# Shaping an antibody against a nucleotidyltransferase domain-containing protein

The target is a nucleotidyltransferase domain-containing protein from Nitrospirales.

Target sequence (residues named without a prefix): MSTVAEDVIAKVTDAIVKTSHPLKIILFGSAARGEAGASSDLDFLIISDCSFNASRSRRRELGNIHRSLSDIKIPIDVLLYSKQEFDEWKDSINHVIARANREGKVVYERS

Starting antibody Fv (heavy chain H: and light chain L:, each numbered sequentially): VH: EVQLQQSGPELEKPGASVKISCKASGYTSILYVDNWVKQSNGKSLEWIGNIKPDTGKTSYNQKFKGRATLTVDKSSSTAYMQLKSLTSEDSAVYYCARGFFIFGRLLYWGQGTTLTVSS VL: DIQMTQSPASLSASVGETVTITCRASKNIDKNLAWYQQKQGKSPQLLVYNANRLREGVPSRFSGSGSGTQFSLKINSLQPEDFGSYYCQHTLNLPYTFGGGTKLEIK

Here is the predicted structure of the unmutated complex.
Amino acid sequence: MSTVAEDVIAKVTDAIVKTSHPLKIILFGSAARGEAGASSDLDFLIISDCSFNASRSRRRELGNIHRSLSDIKIPIDVLLYSKQEFDEWKDSINHVIARANREGKVVYERS
Amino acid sequence: EVQLQQSGPELEKPGASVKISCKASGYTSILYVDNWVKQSNGKSLEWIGNIKPDTGKTSYNQKFKGRATLTVDKSSSTAYMQLKSLTSEDSAVYYCARGFFIFGRLLYWGQGTTLTVSS
Amino acid sequence: DIQMTQSPASLSASVGETVTITCRASKNIDKNLAWYQQKQGKSPQLLVYNANRLREGVPSRFSGSGSGTQFSLKINSLQPEDFGSYYCQHTLNLPYTFGGGTKLEIK
Repeated sequence: MSTVAEDVIAKVTDAIVKTSHPLKIILFGSAARGEAGASSDLDFLIISDCSFNASRSRRRELGNIHRSLSDIKIPIDVLLYSKQEFDEWKDSINHVIARANREGKVVYERS
Repeated sequence: EVQLQQSGPELEKPGASVKISCKASGYTSILYVDNWVKQSNGKSLEWIGNIKPDTGKTSYNQKFKGRATLTVDKSSSTAYMQLKSLTSEDSAVYYCARGFFIFGRLLYWGQGTTLTVSS
Repeated sequence: DIQMTQSPASLSASVGETVTITCRASKNIDKNLAWYQQKQGKSPQLLVYNANRLREGVPSRFSGSGSGTQFSLKINSLQPEDFGSYYCQHTLNLPYTFGGGTKLEIK
């Protein structure tokens, strides 16, 4: 993985924490394995401490996150789930949450 | 760009303690970890330990555990390494080096601090 | 702890020559290996990470190779600024350990 990609991972993580105040952020995919090239996507799973509803929209929160990342040139994939959703699927065989939980690197966790 | 500026040379006697500083400037991140590396006789490199600037969490090489203490002052962006019970074998150049805690490579290096321990 | 054995300890070469430095790990570290260059009187600087990836700004005459336990750093067409010391480091787990270094001197 290039040092440029490392700087991007740091900037993305910092922006997500400031924007969403999440419970946990997991980097997964090729970047978590150290295999990301210049054209590789960076994949982040974000775990929120609150459920999503009419007053706290998943789509609106993702929009805010993407706006905070507007200066980033590398493609960034962000998946946003509640803690309840994460706990429901984290031990599944084929769910993206379970893959991220098994294969990812935790880059942020609220203490 | 991150820059690391270390404190100046130290001259100490056996049995004393020393505290070396490493001030970071430039971009900061919750992903950074500050490592300390000893260079003996201008050649041998040894990893002493690291500390996360945002949390203060430390990890130590067993060879230095109990004698080295790593701390941070987040308000001044400064990391410190204290080394106690000095012997002549502690005479070396000490580097701080910053990288991401999820990768082990040392991306940014301070200029080094020379410690001389002599009776 | 993982031991890193680096060879040769010193090497003399002329500008324009090609040299190879090797590093062996005491256990399988996959591609978790970094190379550093240290010029006389300066701090080490990262050259290569993940065994074969060049840090941004490092000239393409440098190349890293290997995986598992055997690794090499190759410097093609040596330039005056390439002389100095080189270190490998495993990045697999704590504690990190370094090879003994290779001093590359002008012939």

All structures and effects described here are predictions from a structural model, and none has been verified by measurement.

## The heavy-chain loops and the target's first helix

The H:Leu31 to Met variant is predicted to bind the target more avidly than the starting design. Methionine packs against the same target residues as leucine: Ile9, Ala10, Thr13 and Val107. Nearby, H:Ile30 gains contact with Val17, although H:Glu1 comes close to the like-charged Asp7. The flexible side chain may help the loop settle on this largely nonpolar patch. This candidate becomes the running best.

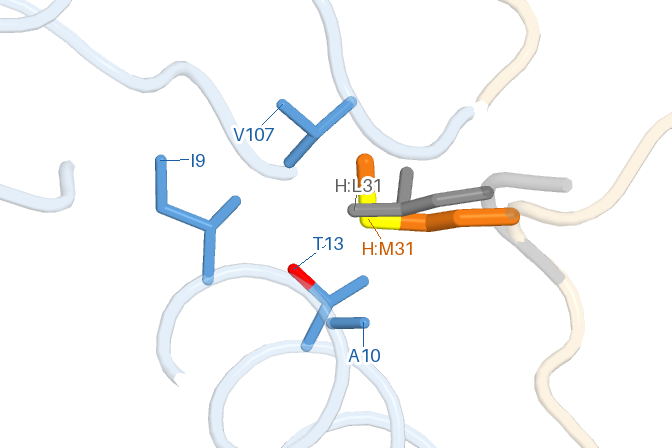
H:Leu31 to Met, with the old side chain in gray, the new one in orange, and target Ile9, Ala10, Thr13 and Val107 in blue. Only one of the repeated predictions is pictured each time, with dashes for its possible hydrogen bonds; some don't hold up in repeat predictions, and the text doesn't count them.

Checked in silico, H:Tyr108 to Arg looks like an upgrade. The tyrosine only grazes Asp7, and the arginine only grazes Thr3. Packing shifts elsewhere, with H:Phe100 reaching Ile9 as H:Met31 leaves it. Direct contacts explain little, but a positive charge plausibly suits the acidic Glu6 and Asp7. The substitution is kept.

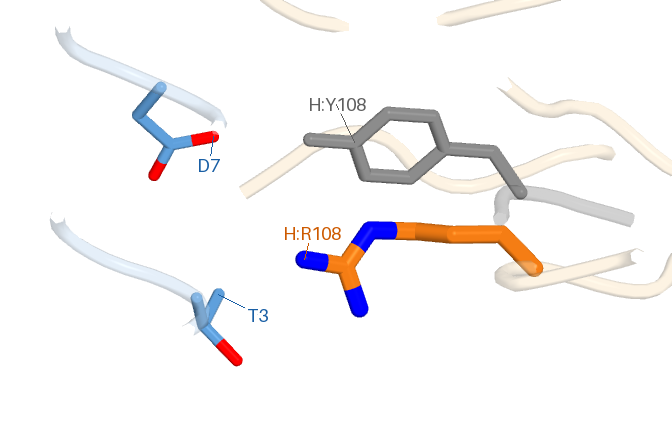
H:Tyr108 to Arg, with target Thr3 and Asp7.

Under H:Leu107 to Tyr, the interface is predicted to become weaker. The ring rests against Glu6, which leucine hardly reaches, so the contacts do not explain the decline. The running best keeps leucine.

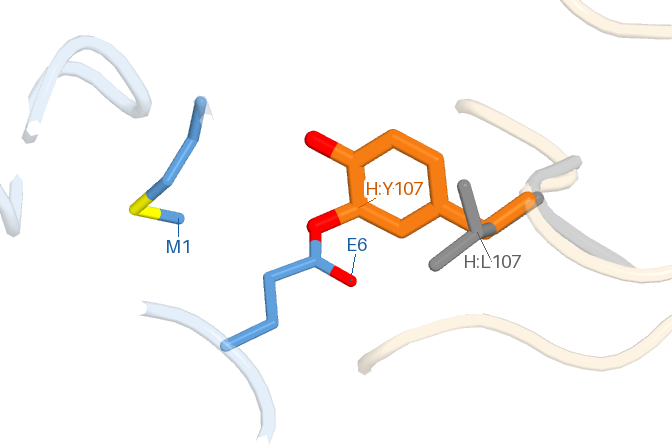
H:Leu107 to Tyr, with target Met1 and Glu6.

The computed effect of H:Tyr32 to Asp is strongly unfavorable for binding. Tyrosine brushes Asp7 and Ala10, whereas aspartate makes no lasting contact. Among other shifts, H:Tyr27 loses its packing against Ala10 and Lys11. Repulsion from Asp7 may unsettle CDR-H1, and the substitution is dropped.

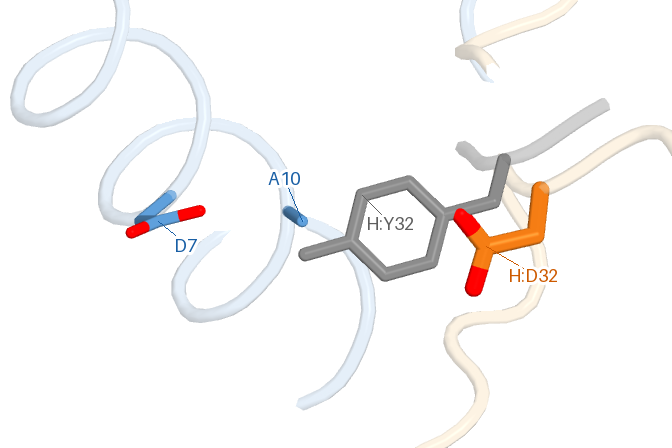
H:Tyr32 to Asp, with target Asp7 and Ala10.

The H:Met31 to Ser variant looks, in the model, like a far worse binder than the running best. Methionine spans Ala10, Thr13 and Val107, while serine reaches only Ala10. A small polar side chain probably leaves this patch between helix and strand poorly covered. Methionine stays.

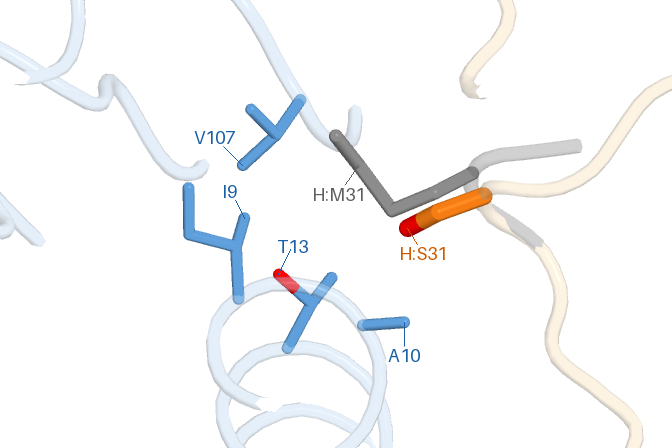
H:Met31 to Ser, with target Ile9, Ala10, Thr13 and Val107.

## The light-chain edge and the heavy-chain core

Carrying L:Arg53 to Lys, the antibody is expected to bind much like the running best. Arginine packs against Glu35 and forms a salt bridge with it, while lysine keeps the charge but makes only glancing contact. That bridge therefore seems dispensable here. The running best is unchanged.

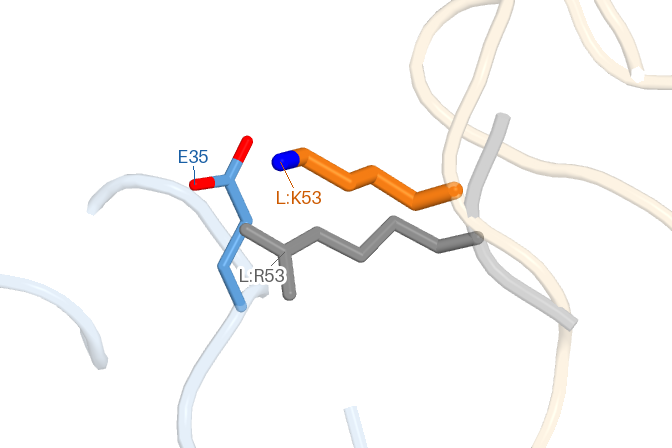
L:Arg53 to Lys, with target Glu35.

The H:Phe100 to Leu variant is predicted to bind the target more avidly than the running best. Leucine keeps the contacts with Glu6 and Ile9 and gives up Ala10. Around it, H:Met31 regains Ile9, H:Leu107 reaches Thr3, and H:Phe103 trades Ala32 and Arg33 for Glu6. A smaller side chain that is still hydrophobic may let its neighbors fit the helix better. The substitution is carried forward.

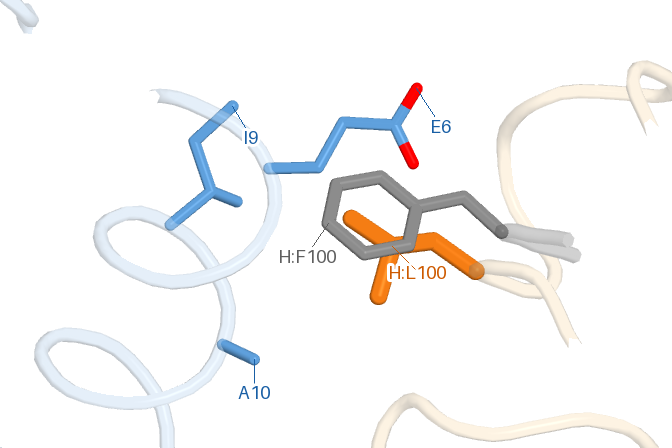
H:Phe100 to Leu, with target Glu6, Ile9 and Ala10.

Checked in silico, H:Thr28 to Asn looks like a wash. Both small polar side chains merely skim Asp14, which suggests that this position contributes little directly. Threonine stays.

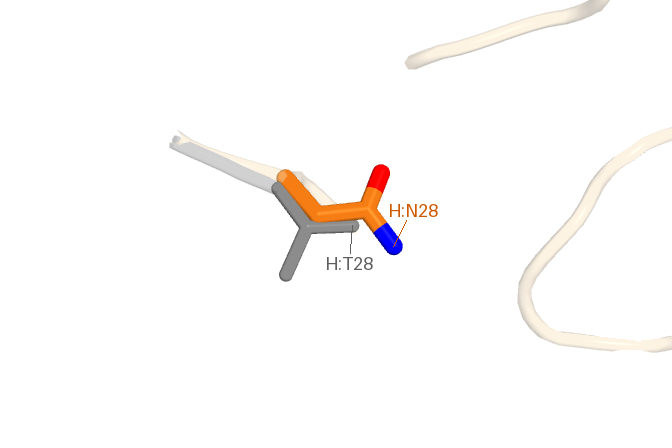
H:Thr28 to Asn, with no target residue close enough to be drawn.

Under L:Tyr49 to Leu, the interface is predicted to become neither stronger nor weaker. This framework tyrosine lies against Met1 and Ser2 and hydrogen-bonds to the Met1 backbone. Leucine retains only the packing with Met1, but a new hydrogen bond from L:Arg53 to the Gly34 backbone may compensate. The candidate is set aside.

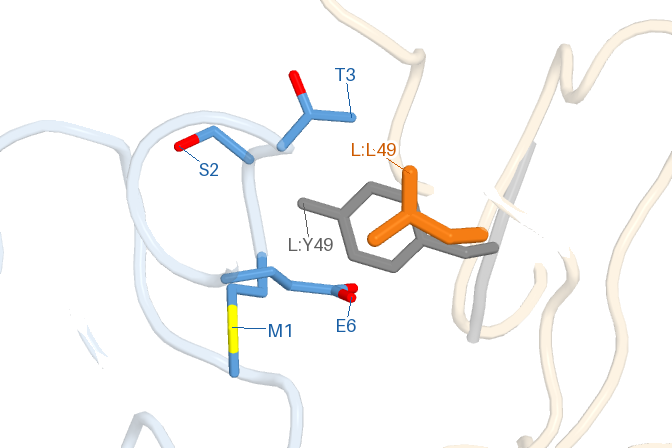
L:Tyr49 to Leu, with target Met1, Ser2, Thr3 and Glu6.

The modelled effect of H:Phe103 to Leu is unfavorable for binding. Phenylalanine contacts Glu6 and Lys105, whereas leucine contacts Met1 and Glu6. H:Leu100 also loses Ile9. New hydrogen bonds from H:Ser29 and H:Tyr32 apparently do not make up for the lost packing, so phenylalanine stays.

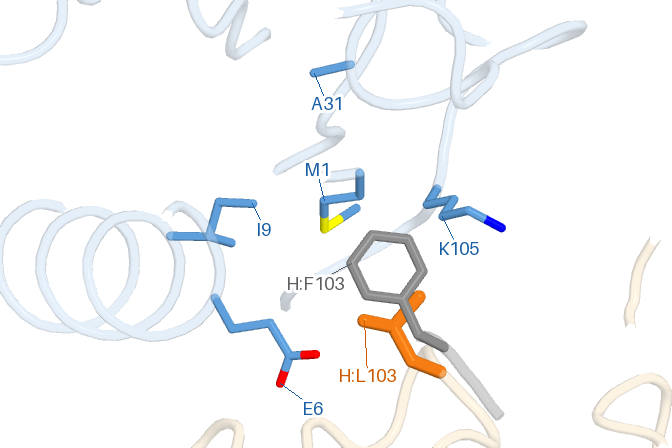
H:Phe103 to Leu, with target Met1, Glu6, Ile9, Ala31 and Lys105.

## Across the helix, strand and loop contacts

The variant combining H:Tyr27 to Asp, H:Ile30 to Asn, H:Leu100 to Glu and H:Phe101 to Trp looks, in the model, like a far worse binder than the running best. Before the change, H:Tyr27 contacts Lys11 and Asp14, H:Ile30 covers Thr13, Val17 and Tyr108, H:Leu100 meets Glu6 and Ile9, and H:Phe101 rests on Val107. Afterward, the antibody cannot be placed reliably, so its contacts are unknown. Losing hydrophobic surface while adding acids beside an acidic helix is a plausible cause, but no single substitution can be blamed from this candidate. None is kept.

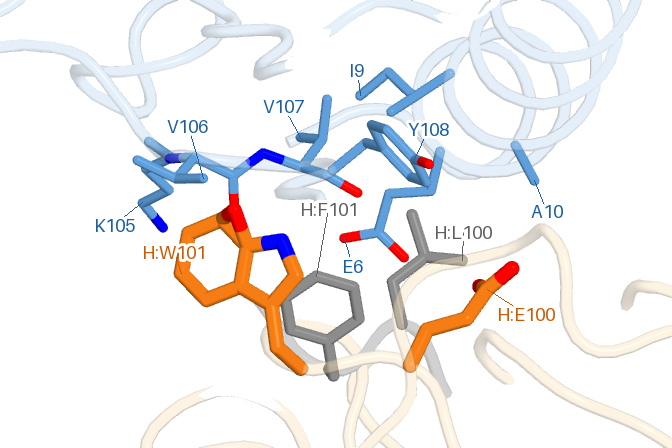
H:Phe101 to Trp and H:Leu100 to Glu, with target residues including Glu6, Ile9, Lys105 and Val107.

Carrying H:Thr28 to Asn, H:Met31 to Leu, H:Leu107 to Tyr and L:Tyr49 to Val, the antibody is predicted to be a stronger binder than the running best. H:Asn28 still only skims Asp14, and H:Leu31 covers the same patch as methionine. Where H:Leu107 meets Thr3 and Glu6, tyrosine lies along Val4, Glu6 and Asp7 and hydrogen-bonds to Asp7. L:Val49 gives up Met1 and Ser2 and just brushes Gly34. H:Tyr32 also gains a hydrogen bond to Asp7 and packing against Ala10.

H:Tyr107 is unfavorable as a lone substitution in the earlier background, so its value may depend on its surroundings, perhaps on room left by the smaller L:Val49. The gain can be credited only to the group, and all four substitutions enter the running best.

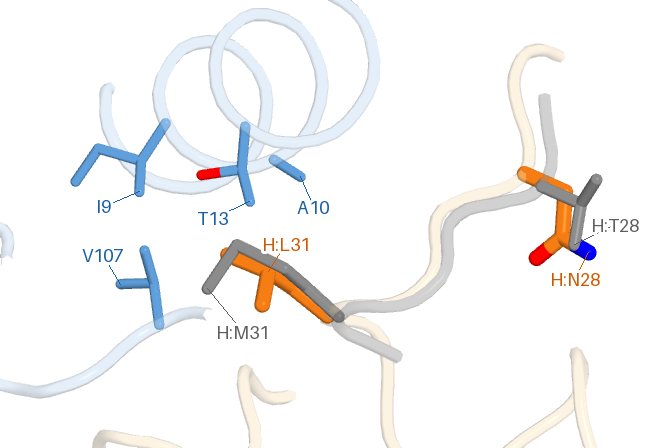
H:Met31 to Leu and H:Thr28 to Asn, with target Ile9, Ala10, Thr13 and Val107.

The H:Leu31 to Val variant is expected to bind about as well as the running best. Valine loses Ile9 but, unlike serine, holds Thr13 and Val107 as well as Ala10. Nonpolar coverage of these residues seems to matter more than exact shape. Leucine stays.

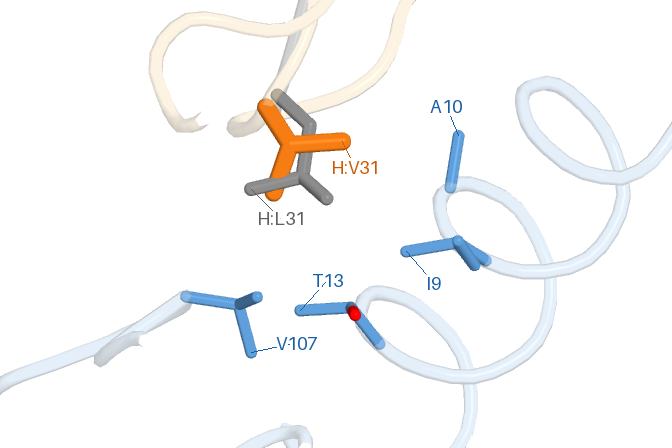
H:Leu31 to Val, with target Ile9, Ala10, Thr13 and Val107.

## Around target Glu6 and Val107

Checked in silico, the combination of H:Phe101 to Val, H:Arg105 to Tyr, L:Arg53 to Lys and L:Arg55 to Glu looks like a downgrade. H:Val101 loses the ring's contact with Val107, and both arginine salt bridges to Glu6 disappear. H:Tyr105 instead packs against Glu6 and hydrogen-bonds to it, while L:Glu55 engages Met1 but puts a negative charge near Glu6. L:Lys53 preserves the bridge to Glu35. Poorer charge pairing and lost packing could both contribute, and the set is dropped.

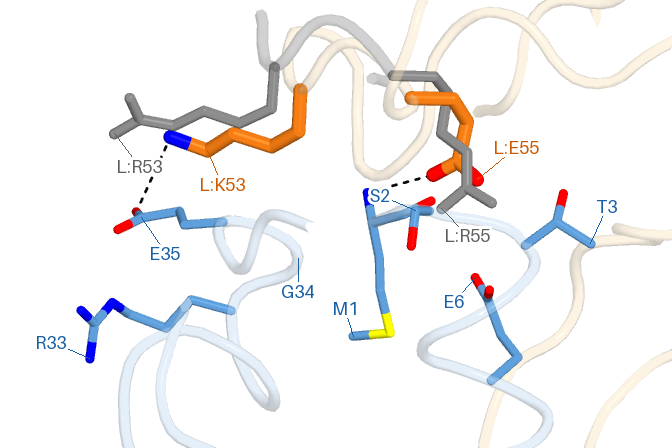
L:Arg55 to Glu and L:Arg53 to Lys, with target residues including Met1, Glu6, Gly34 and Glu35.

Under H:Leu100 to Glu, the interface is predicted to become much weaker. Leucine sits against Glu6 and Ile9, but with glutamate the model finds no dependable binding arrangement. A carboxylate is probably costly to bury between an acid and a hydrophobic side chain. This substitution also belongs to an earlier combination, and here it is enough to cause a large decline alone. Leucine is retained.

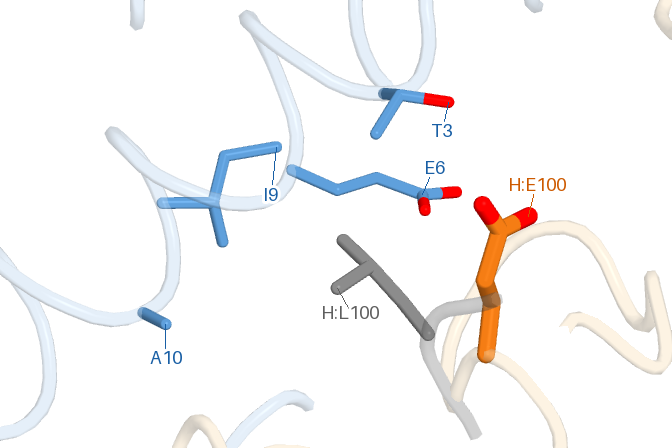
H:Leu100 to Glu, with target Thr3, Glu6, Ile9 and Ala10.

The computed effect of combining H:Ser29 to Gly, H:Tyr32 to Phe, H:Phe101 to Tyr and H:Phe103 to Leu is strongly unfavorable for binding. In the running best, H:Ser29 hydrogen-bonds to Asp14 and the Ala10 backbone, H:Tyr32 hydrogen-bonds to Asp7, and the phenylalanines contact Val107 and Lys105. The new complex is too uncertain for its contacts to be read. Removing the CDR-H1 hydroxyls may add to the cost already seen for H:Leu103, but the contributions cannot be separated. None is kept.

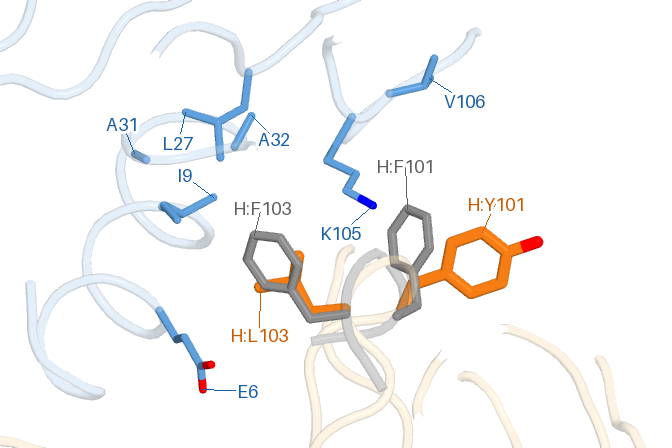
H:Phe103 to Leu and H:Phe101 to Tyr, with target residues including Glu6, Ile9, Lys105 and Val106.

## The whole interface

The best design overall differs from the start by H:Thr28 to Asn, H:Phe100 to Leu, H:Leu107 to Tyr, H:Tyr108 to Arg and L:Tyr49 to Val, with H:Leu31 restored. It is predicted to bind far better than the starting antibody, and its interface is modelled with confidence.

Its sequence: VH: EVQLQQSGPELEKPGASVKISCKASGYNSILYVDNWVKQSNGKSLEWIGNIKPDTGKTSYNQKFKGRATLTVDKSSSTAYMQLKSLTSEDSAVYYCARGLFIFGRLYRWGQGTTLTVSS VL: DIQMTQSPASLSASVGETVTITCRASKNIDKNLAWYQQKQGKSPQLLVVNANRLREGVPSRFSGSGSGTQFSLKINSLQPEDFGSYYCQHTLNLPYTFGGGTKLEIK

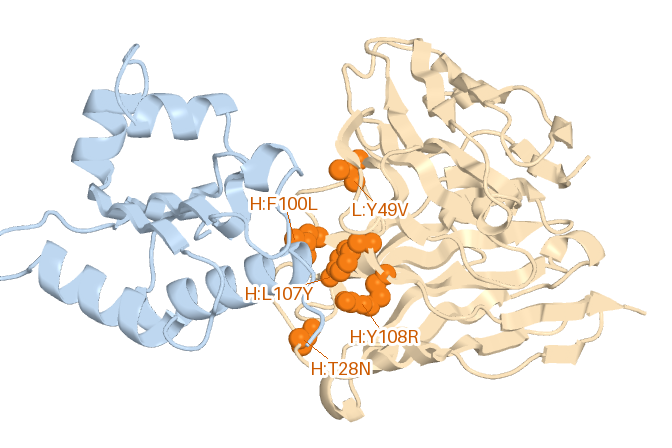
The whole complex, with the target in pale blue, the antibody in pale orange, and side chains that differ from the start as orange spheres.

The predictions favor a hydrophobic center supplied by the heavy chain. H:31 suits leucine, methionine or valine over Ala10, Thr13 and Val107. H:100 does better with leucine than phenylalanine against Glu6 and Ile9, whereas H:103 does better with phenylalanine beside Lys105. H:Ile30 and H:Phe101 extend this surface, although neither is tested alone.

Around that center, the favored design meets the target's acids with hydrogen-bond donors and positive charges. H:Tyr27 and H:Ser29 engage Asp14, while H:Tyr32, H:Tyr107 and H:Arg108 engage Asp7, and H:Arg105 and L:Arg55 pair with Glu6. H:Tyr107 is supported only in combination. H:28, L:49 and L:53 appear more tolerant of change.

Above all, the predictions favor keeping acidic side chains out of H:32 and H:100, and avoiding a small polar residue such as serine at H:31.